# Nanobody mutations against a Blepharisma glutaredoxin domain

A glutamate flanked by phenylalanine and tyrosine puts a negative charge on an otherwise aromatic stretch of strand in the target, a glutaredoxin domain-containing protein from Blepharisma stoltei. The site also takes in neighboring loops and helices.

Target sequence: MGCYCSGEDRHSDFHGCVNPFVQVVNDQIKEYDVIIYSKSKDEKSFEAKNLLRKYSIAFEYFELDKLNDDNQVHCVLVELTEKRHPPYIFINGKFWGGIVELQKGLESGEIKALLA

Starting nanobody (VHH): EVQLLESGGGLVQAGDSLRLSCAASGRTSSIYAMGWFRQAPGKEREFVAAIIWSDDSTYYADSVKGRFTISRDNAKNTVYLQMNSLKPEDTAIYYCAAPRGKKSGLIGLASKYDYWGQGTQVTVSS

Predicted structure:
Amino acid sequence: MGCYCSGEDRHSDFHGCVNPFVQVVNDQIKEYDVIIYSKSKDEKSFEAKNLLRKYSIAFEYFELDKLNDDNQVHCVLVELTEKRHPPYIFINGKFWGGIVELQKGLESGEIKALLA
Amino acid sequence: EVQLLESGGGLVQAGDSLRLSCAASGRTSSIYAMGWFRQAPGKEREFVAAIIWSDDSTYYADSVKGRFTISRDNAKNTVYLQMNSLKPEDTAIYYCAAPRGKKSGLIGLASKYDYWGQGTQVTVSS
Repeated sequence: MGCYCSGEDRHSDFHGCVNPFVQVVNDQIKEYDVIIYSKSKDEKSFEAKNLLRKYSIAFEYFELDKLNDDNQVHCVLVELTEKRHPPYIFINGKFWGGIVELQKGLESGEIKALLA
Repeated sequence: EVQLLESGGGLVQAGDSLRLSCAASGRTSSIYAMGWFRQAPGKEREFVAAIIWSDDSTYYADSVKGRFTISRDNAKNTVYLQMNSLKPEDTAIYYCAAPRGKKSGLIGLASKYDYWGQGTQVTVSS
């Protein structure tokens, strides 16, 4: 039996056991070149999506508040990234950051080079 | 395997409108996005427009923004390119294309597309 996060992102208790949502997230981030974990009414999440569209970069996204997963994916993301709030941006299977890191990587051309 | 078939090309005059269609058949459940590219005589193939199935977000080359509109029907097997205010420089063979699987990234890069139609000629005379 796997362990699960406590339902809020203040503390995860998957230490000492396997959380099945870790594999869900790992599979998702490997499937897409660019993926955002977002919230449907979060301003920074909207900004990240719009910025990617401005640079003509297609992406997949999952809205944490709409996953109907008892907040498990969000809780796992907090543990994996140590970032408490969306957006969580993954590029080529690796955590890139949030809106600040995205903007810097787009302006520098680094993200486009990685995606070419 | 996915097959793409363009239609709707032809000879029109500058200022006219034209609507291209791209019908997808085969394993269409694997289509994540579809794009339009064009190739004029003596030029490289260039990106025109793309649409993403998951949220119907659209992308356009600067040269066609405000004049061309990409859309798809509710059956999600046909994509359209509405071309308004056509100019002689829009003359080209227009290709529809789709990437394999659930790819994302640089939607305007032709090398990211695996399935291609045979193309349809659009000629815009003055």

Every structure and outcome here comes from a prediction model, and none from an assay. Residues are numbered sequentially along each chain, not by an antibody scheme. Mutations are always in the binder, and each variant is compared with the current lead, initially the starting nanobody.

## Tyr59Lys/Leu106Tyr

Tyr59Lys/Leu106Tyr is predicted to be very harmful. In the lead, CDR2 Tyr59 rests against target Arg53, Ser56 and Ile57, while CDR3 Leu106 meets target Ile57, Leu115 and Ala116. The variant has no reliable pose. Lysine may be repelled by the arginine, or tyrosine may crowd the aliphatic patch.

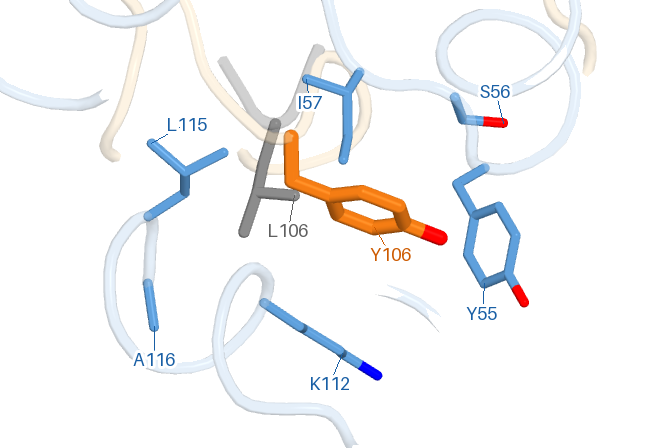
Leu106Tyr near target Ile57, Leu115 and Ala116, with the old side chain gray, the new one orange and target residues blue. Throughout, dashed lines are the polar contacts of just the one model drawn; the text goes by what most predictions agree on, which may be fewer bonds.

## Ser54Arg/Gly108Arg

With Ser54Arg/Gly108Arg, the modelled interaction gets stronger. In CDR2, serine's hydrogen bond to target Glu60 becomes a salt bridge, and the longer arginine also lies against target Tyr61 and hydrogen-bonds to its backbone. CDR3 Arg108 touches and hydrogen-bonds to target Ser56, where glycine had no steady contact. Either could explain the gain, and both enter the current lead.

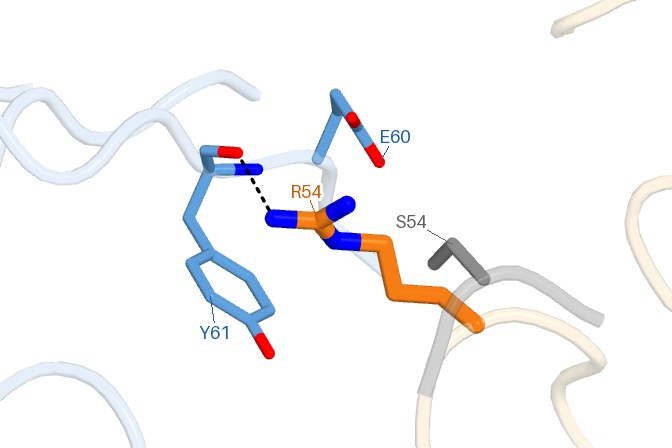
Ser54Arg beside target Glu60 and Tyr61.

## Arg54Pro/Tyr59Leu

The calculation strongly disfavors Arg54Pro/Tyr59Leu. Proline cannot reproduce arginine's bonds to target Glu60 and Tyr61, and leucine removes the ring lying on target Arg53 and Ser56. No dependable pose emerges, so the cause stays unresolved.

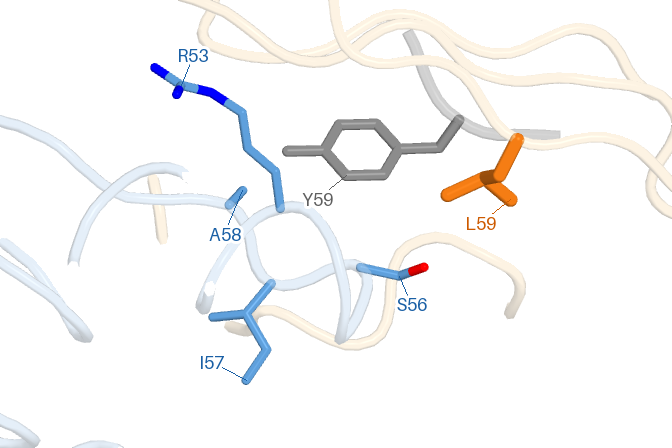
Tyr59Leu with target Arg53, Ser56, Ile57 and Ala58.

## Arg54Tyr

Arg54Tyr alone is predicted to be harmful. The ring still touches target Glu60, but the salt bridge and both contacts with target Tyr61 disappear. Bulk seems a poor substitute for charge and hydrogen bonding here.

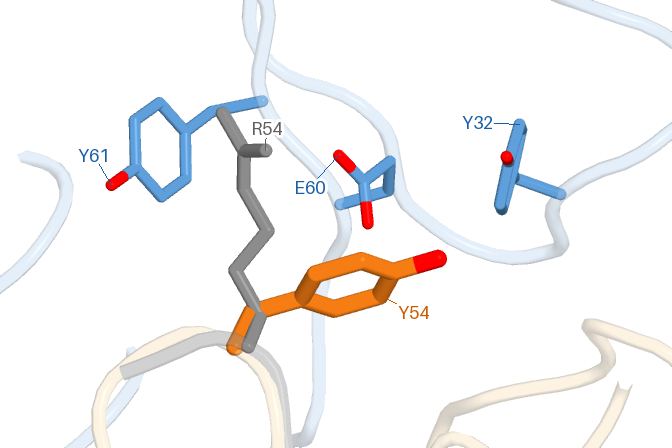
Arg54Tyr near target Tyr32, Glu60 and Tyr61.

## Ile107Tyr

Ile107Tyr makes the modelled interaction much weaker. CDR3 Ile107 sits against target Ser56, and their backbones share a hydrogen bond. The model cannot place the variant with confidence, perhaps because a large ring prevents that close approach.

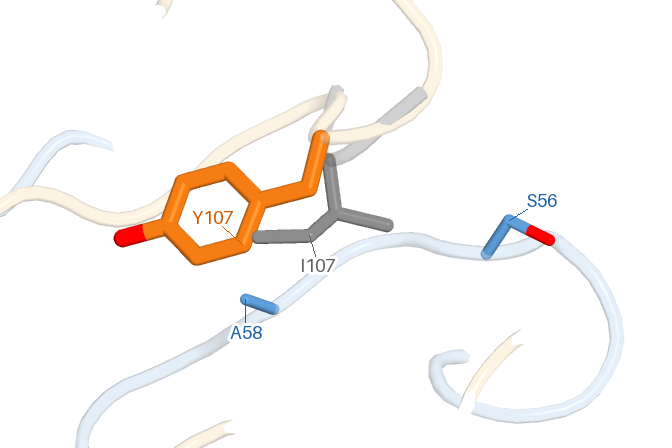
Ile107Tyr beside target Ser56 and Ala58.

## Asp55Asn

Asp55Asn is strongly favored by the calculation. CDR2 Asp55 forms a salt bridge with target Arg53, whereas asparagine hydrogen-bonds to target Glu60 and the Phe59 backbone and leans on Tyr61. A neutral amide can donate hydrogen bonds, which probably suits the neighborhood of Glu60 better than another carboxylate.

Binder Tyr32, Ile52 and Ser57 gain contacts with target Tyr32, Ala58 and Arg53, respectively, while binder Arg54, Ser104 and Leu106 lose some packing. This variant becomes the current lead.

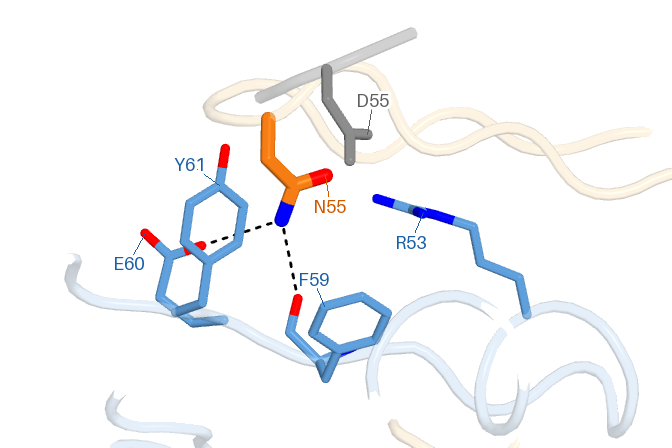
Asp55Asn among target Arg53, Phe59, Glu60 and Tyr61.

## Tyr32Ile/Arg54Tyr

Under Tyr32Ile/Arg54Tyr, predicted binding falls sharply. The lead's CDR1 Tyr32 touches the target's own Tyr32 and hydrogen-bonds to the target Phe59 backbone, which an isoleucine side chain cannot do. The arginine that pairs with target Glu60 goes too, and no credible pose remains to separate the effects.

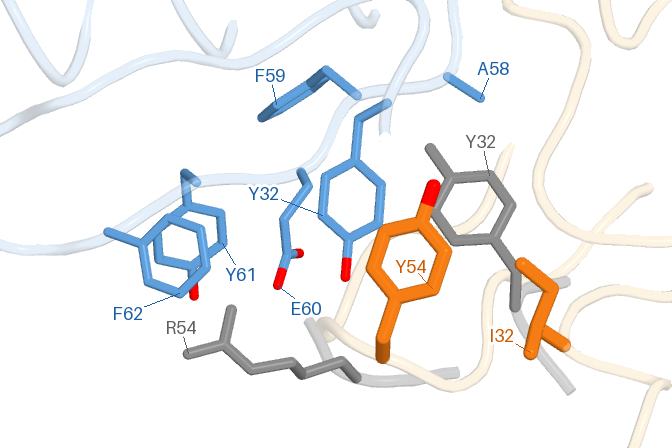
Tyr32Ile/Arg54Tyr near target Tyr32 and the stretch from Ala58 to Phe62.

## Arg54Val

Arg54Val is predicted to do substantial harm. Valine keeps a contact with target Glu60 but loses the salt bridge, the bond to the Tyr61 backbone and the packing on Phe62. It appears too short and nonpolar for this role. Binder Ser57 and Lys103 also lose packing contacts.

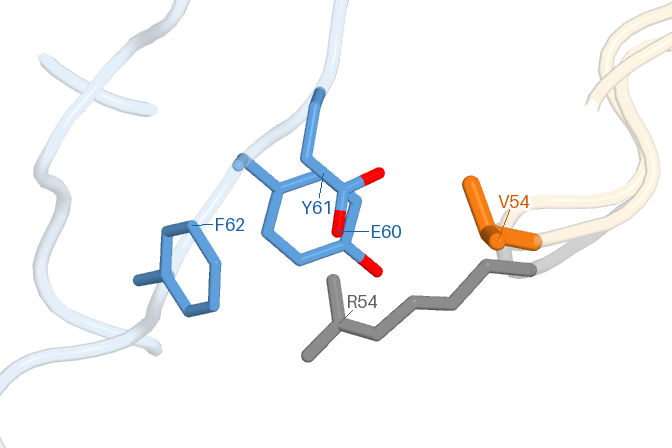
Arg54Val facing target Glu60, Tyr61 and Phe62.

## Ser104Asp

The modelled interaction becomes far weaker with Ser104Asp. CDR3 Ser104 uses its backbone to hydrogen-bond to target Asp33, so the mutation adds negative charge beside an acidic residue. Repulsion is plausible, though the variant's pose is too uncertain to show it.

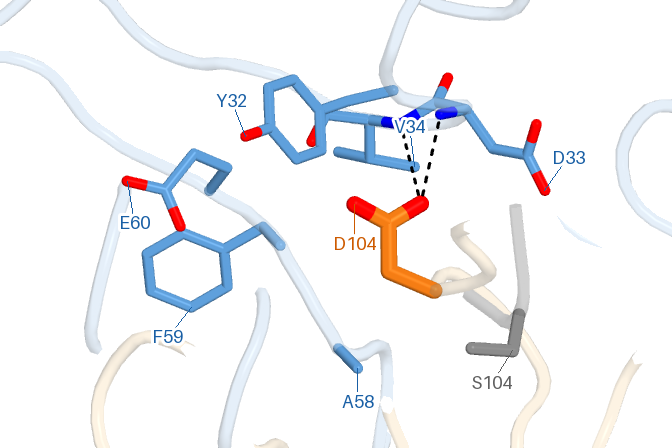
Ser104Asp near target Asp33, Val34 and Glu60.

## Arg54Tyr/Lys102Gly

Arg54Tyr/Lys102Gly is heavily disfavored by the calculation. Tyr54 touches target Phe59 and Glu60 and bonds to the Phe59 backbone, while CDR3 Gly102 makes a backbone hydrogen bond with target Asp33. These probably cannot repay two lost salt bridges, from Arg54 to target Glu60 and from Lys102 to target Glu31. Binder Tyr32 also loses its contacts.

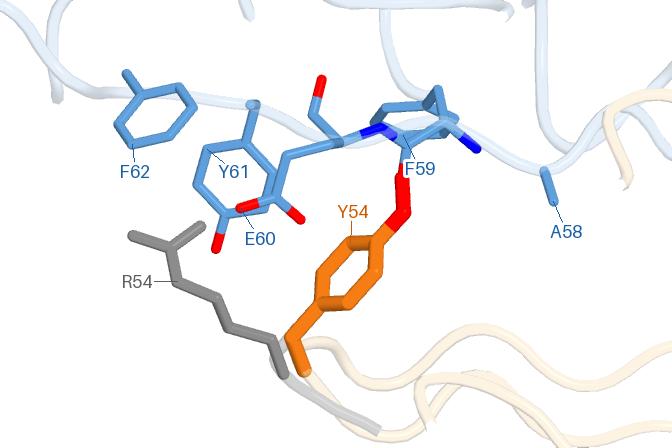
Arg54Tyr along the target stretch from Ala58 to Phe62.

## Lys103Tyr

Lys103Tyr weakens the modelled interaction. CDR3 Lys103 lies along target Glu31 and Asp33 and bonds to the Lys30 backbone. Tyrosine instead packs against target Tyr32, Ala58 and Phe59 and hydrogen-bonds to Phe59 and Glu60. Binder Tyr32 and Ile52 lose their contacts in that same area, suggesting that the new ring displaces useful neighbors.

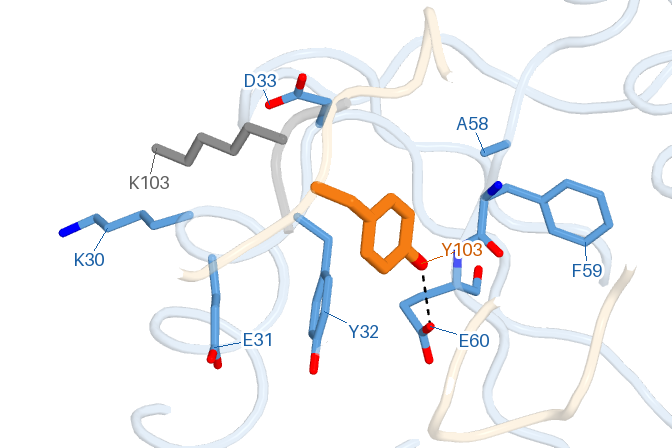
Lys103Tyr with target Lys30 to Asp33 and Ala58 to Glu60.

## Ser57Thr/Leu106Ile

Ser57Thr/Leu106Ile is predicted to be helpful. CDR2 Thr57 gives up serine's hydrogen bond to target Arg53 but packs against both Arg53 and Phe59. Ile106 trades target Lys112 and Ala116 for Ile57, keeping Leu115. These β-branched side chains may fit more snugly, though neither is tested alone.

Binder Thr58, Ile107 and Lys112 gain hydrogen bonds to target Arg53, Ser56 and Ala116, respectively, while binder Lys102 loses its salt bridge. Both mutations join the current lead.

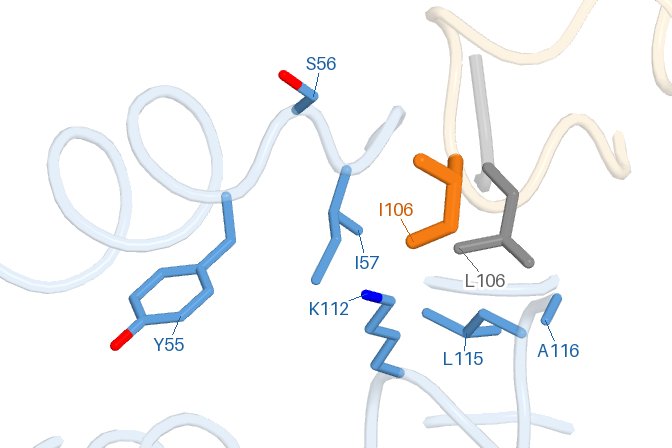
Leu106Ile near target Ile57, Lys112, Leu115 and Ala116.

## Arg54Leu

For Arg54Leu, the calculation shows a large setback. Leucine only grazes target Glu60 and keeps none of arginine's contacts with Tyr61 or Phe62. Binder Lys102 regains its salt bridge to target Glu31, apparently too little to compensate.

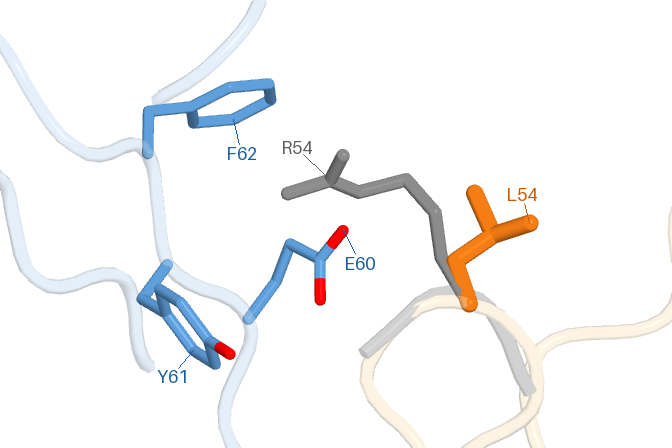
Arg54Leu opposite target Glu60, Tyr61 and Phe62.

## Asn55Asp/Thr57Ser

Asn55Asp/Thr57Ser, which restores two starting residues, is predicted to be very harmful. Asp55 pairs with target Arg53 again, abandoning Phe59, Glu60 and Tyr61, and Ser57 scarcely reaches Arg53. Binder Tyr32 and Ile52 lose the packing they gained with asparagine. The earlier single mutation suggests that position 55 accounts for much of the loss.

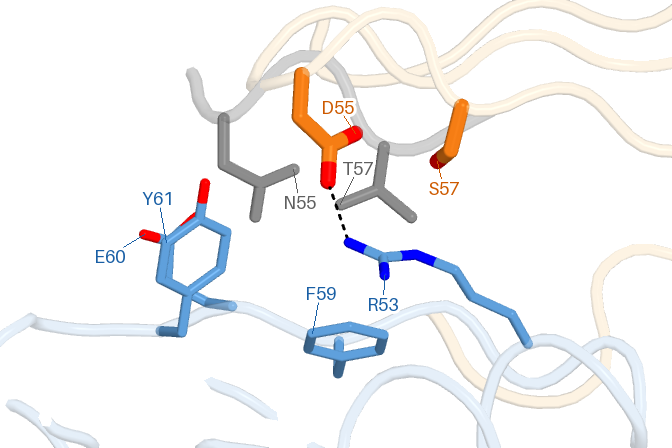
Asn55Asp/Thr57Ser with target Arg53, Phe59, Glu60 and Tyr61.

## Lys102Tyr/Ser104Thr

The calculation disfavors Lys102Tyr/Ser104Thr. Tyr102 touches target Glu31 and Tyr32 as lysine does, and Thr104 keeps the backbone bond to target Asp33 while adding contact with Ala58. The contacts do not explain the decline, though losing a positive charge near acidic residues may matter.

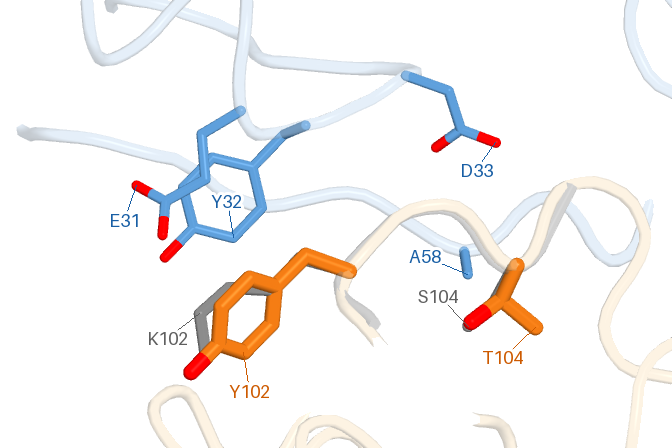
Lys102Tyr/Ser104Thr near target Glu31, Tyr32, Asp33 and Ala58.

## Tyr59Arg/Leu109Tyr

Tyr59Arg/Leu109Tyr leaves the modelled interaction much weaker. Binder Tyr59 covers target Arg53, Ser56 and Ile57 and bonds to the Ile57 backbone, whereas CDR3 Leu109 only brushes target Ala116. Placing arginine beside arginine is the likelier problem, but without a trustworthy pose this remains a guess.

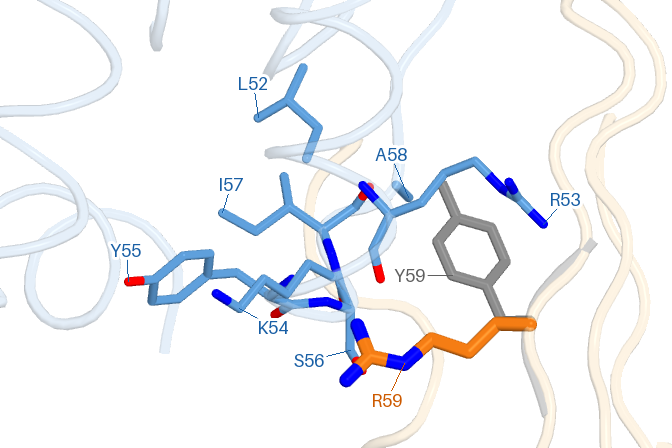
Tyr59Arg, overlaid on the lead's pose, with target Leu52 to Ala58.

## Tyr32Phe/Tyr59His

Tyr32Phe/Tyr59His is predicted to be harmful. Phe32 still touches target Tyr32 but lacks the hydroxyl to bond to the target Phe59 backbone. The smaller His59 retains only target Arg53, losing Ser56 and Ile57. Binder Asn55 also drops its bond to target Phe59. Either tyrosine could be the important one.

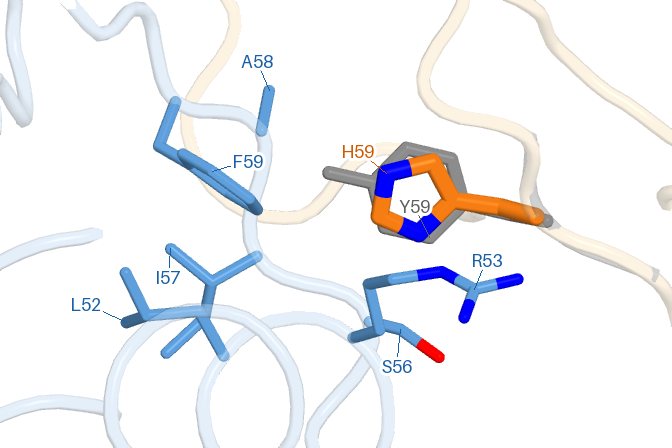
Tyr59His near target Arg53, Ser56 and Ile57.

## The resulting design

The best design carries Ser54Arg/Asp55Asn/Ser57Thr/Leu106Ile/Gly108Arg. Its predicted interaction is far stronger than the starting nanobody's, and the interface is modelled with confidence.

Final sequence: EVQLLESGGGLVQAGDSLRLSCAASGRTSSIYAMGWFRQAPGKEREFVAAIIWRNDTTYYADSVKGRFTISRDNAKNTVYLQMNSLKPEDTAIYYCAAPRGKKSGIIRLASKYDYWGQGTQVTVSS

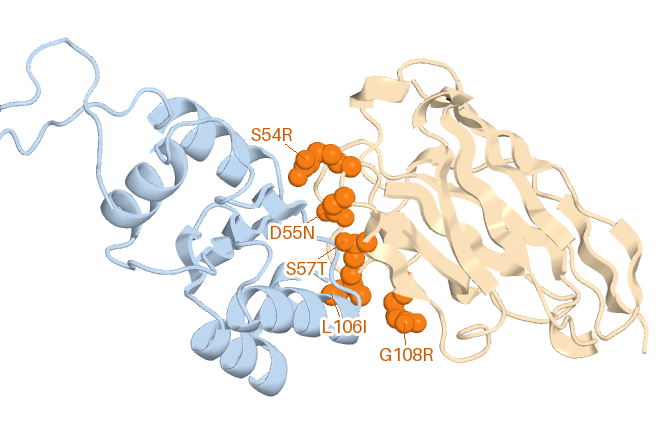
The whole final complex, with the target pale blue, the binder pale orange and side chains that differ from the start as orange spheres.

## What this target wants

The predictions most clearly favor two neighboring CDR2 residues facing the target strand around Glu60. Binder position 54 suits arginine, a long, positive hydrogen-bond donor, and tyrosine, valine and leucine each do worse. Position 55 suits neutral asparagine over aspartate, even at the cost of a salt bridge.

Around target Arg53, Ser56 and Ile57, the calculation favors keeping binder Ile107 compact, with its backbone paired to Ser56. Binder Thr57, Ile106 and Arg108 belong to the favored design, and replacing binder Tyr32 or Tyr59 always accompanies a loss, but all of that evidence comes from paired mutations.

Near the acidic target residues Glu31 and Asp33, the predictions favor lysine at binder position 103, probably lysine at 102, and a small neutral residue at 104. They argue against aspartate at 55 or 104, and against tyrosine at 103 or 107, where a large ring may disturb contacts already in place.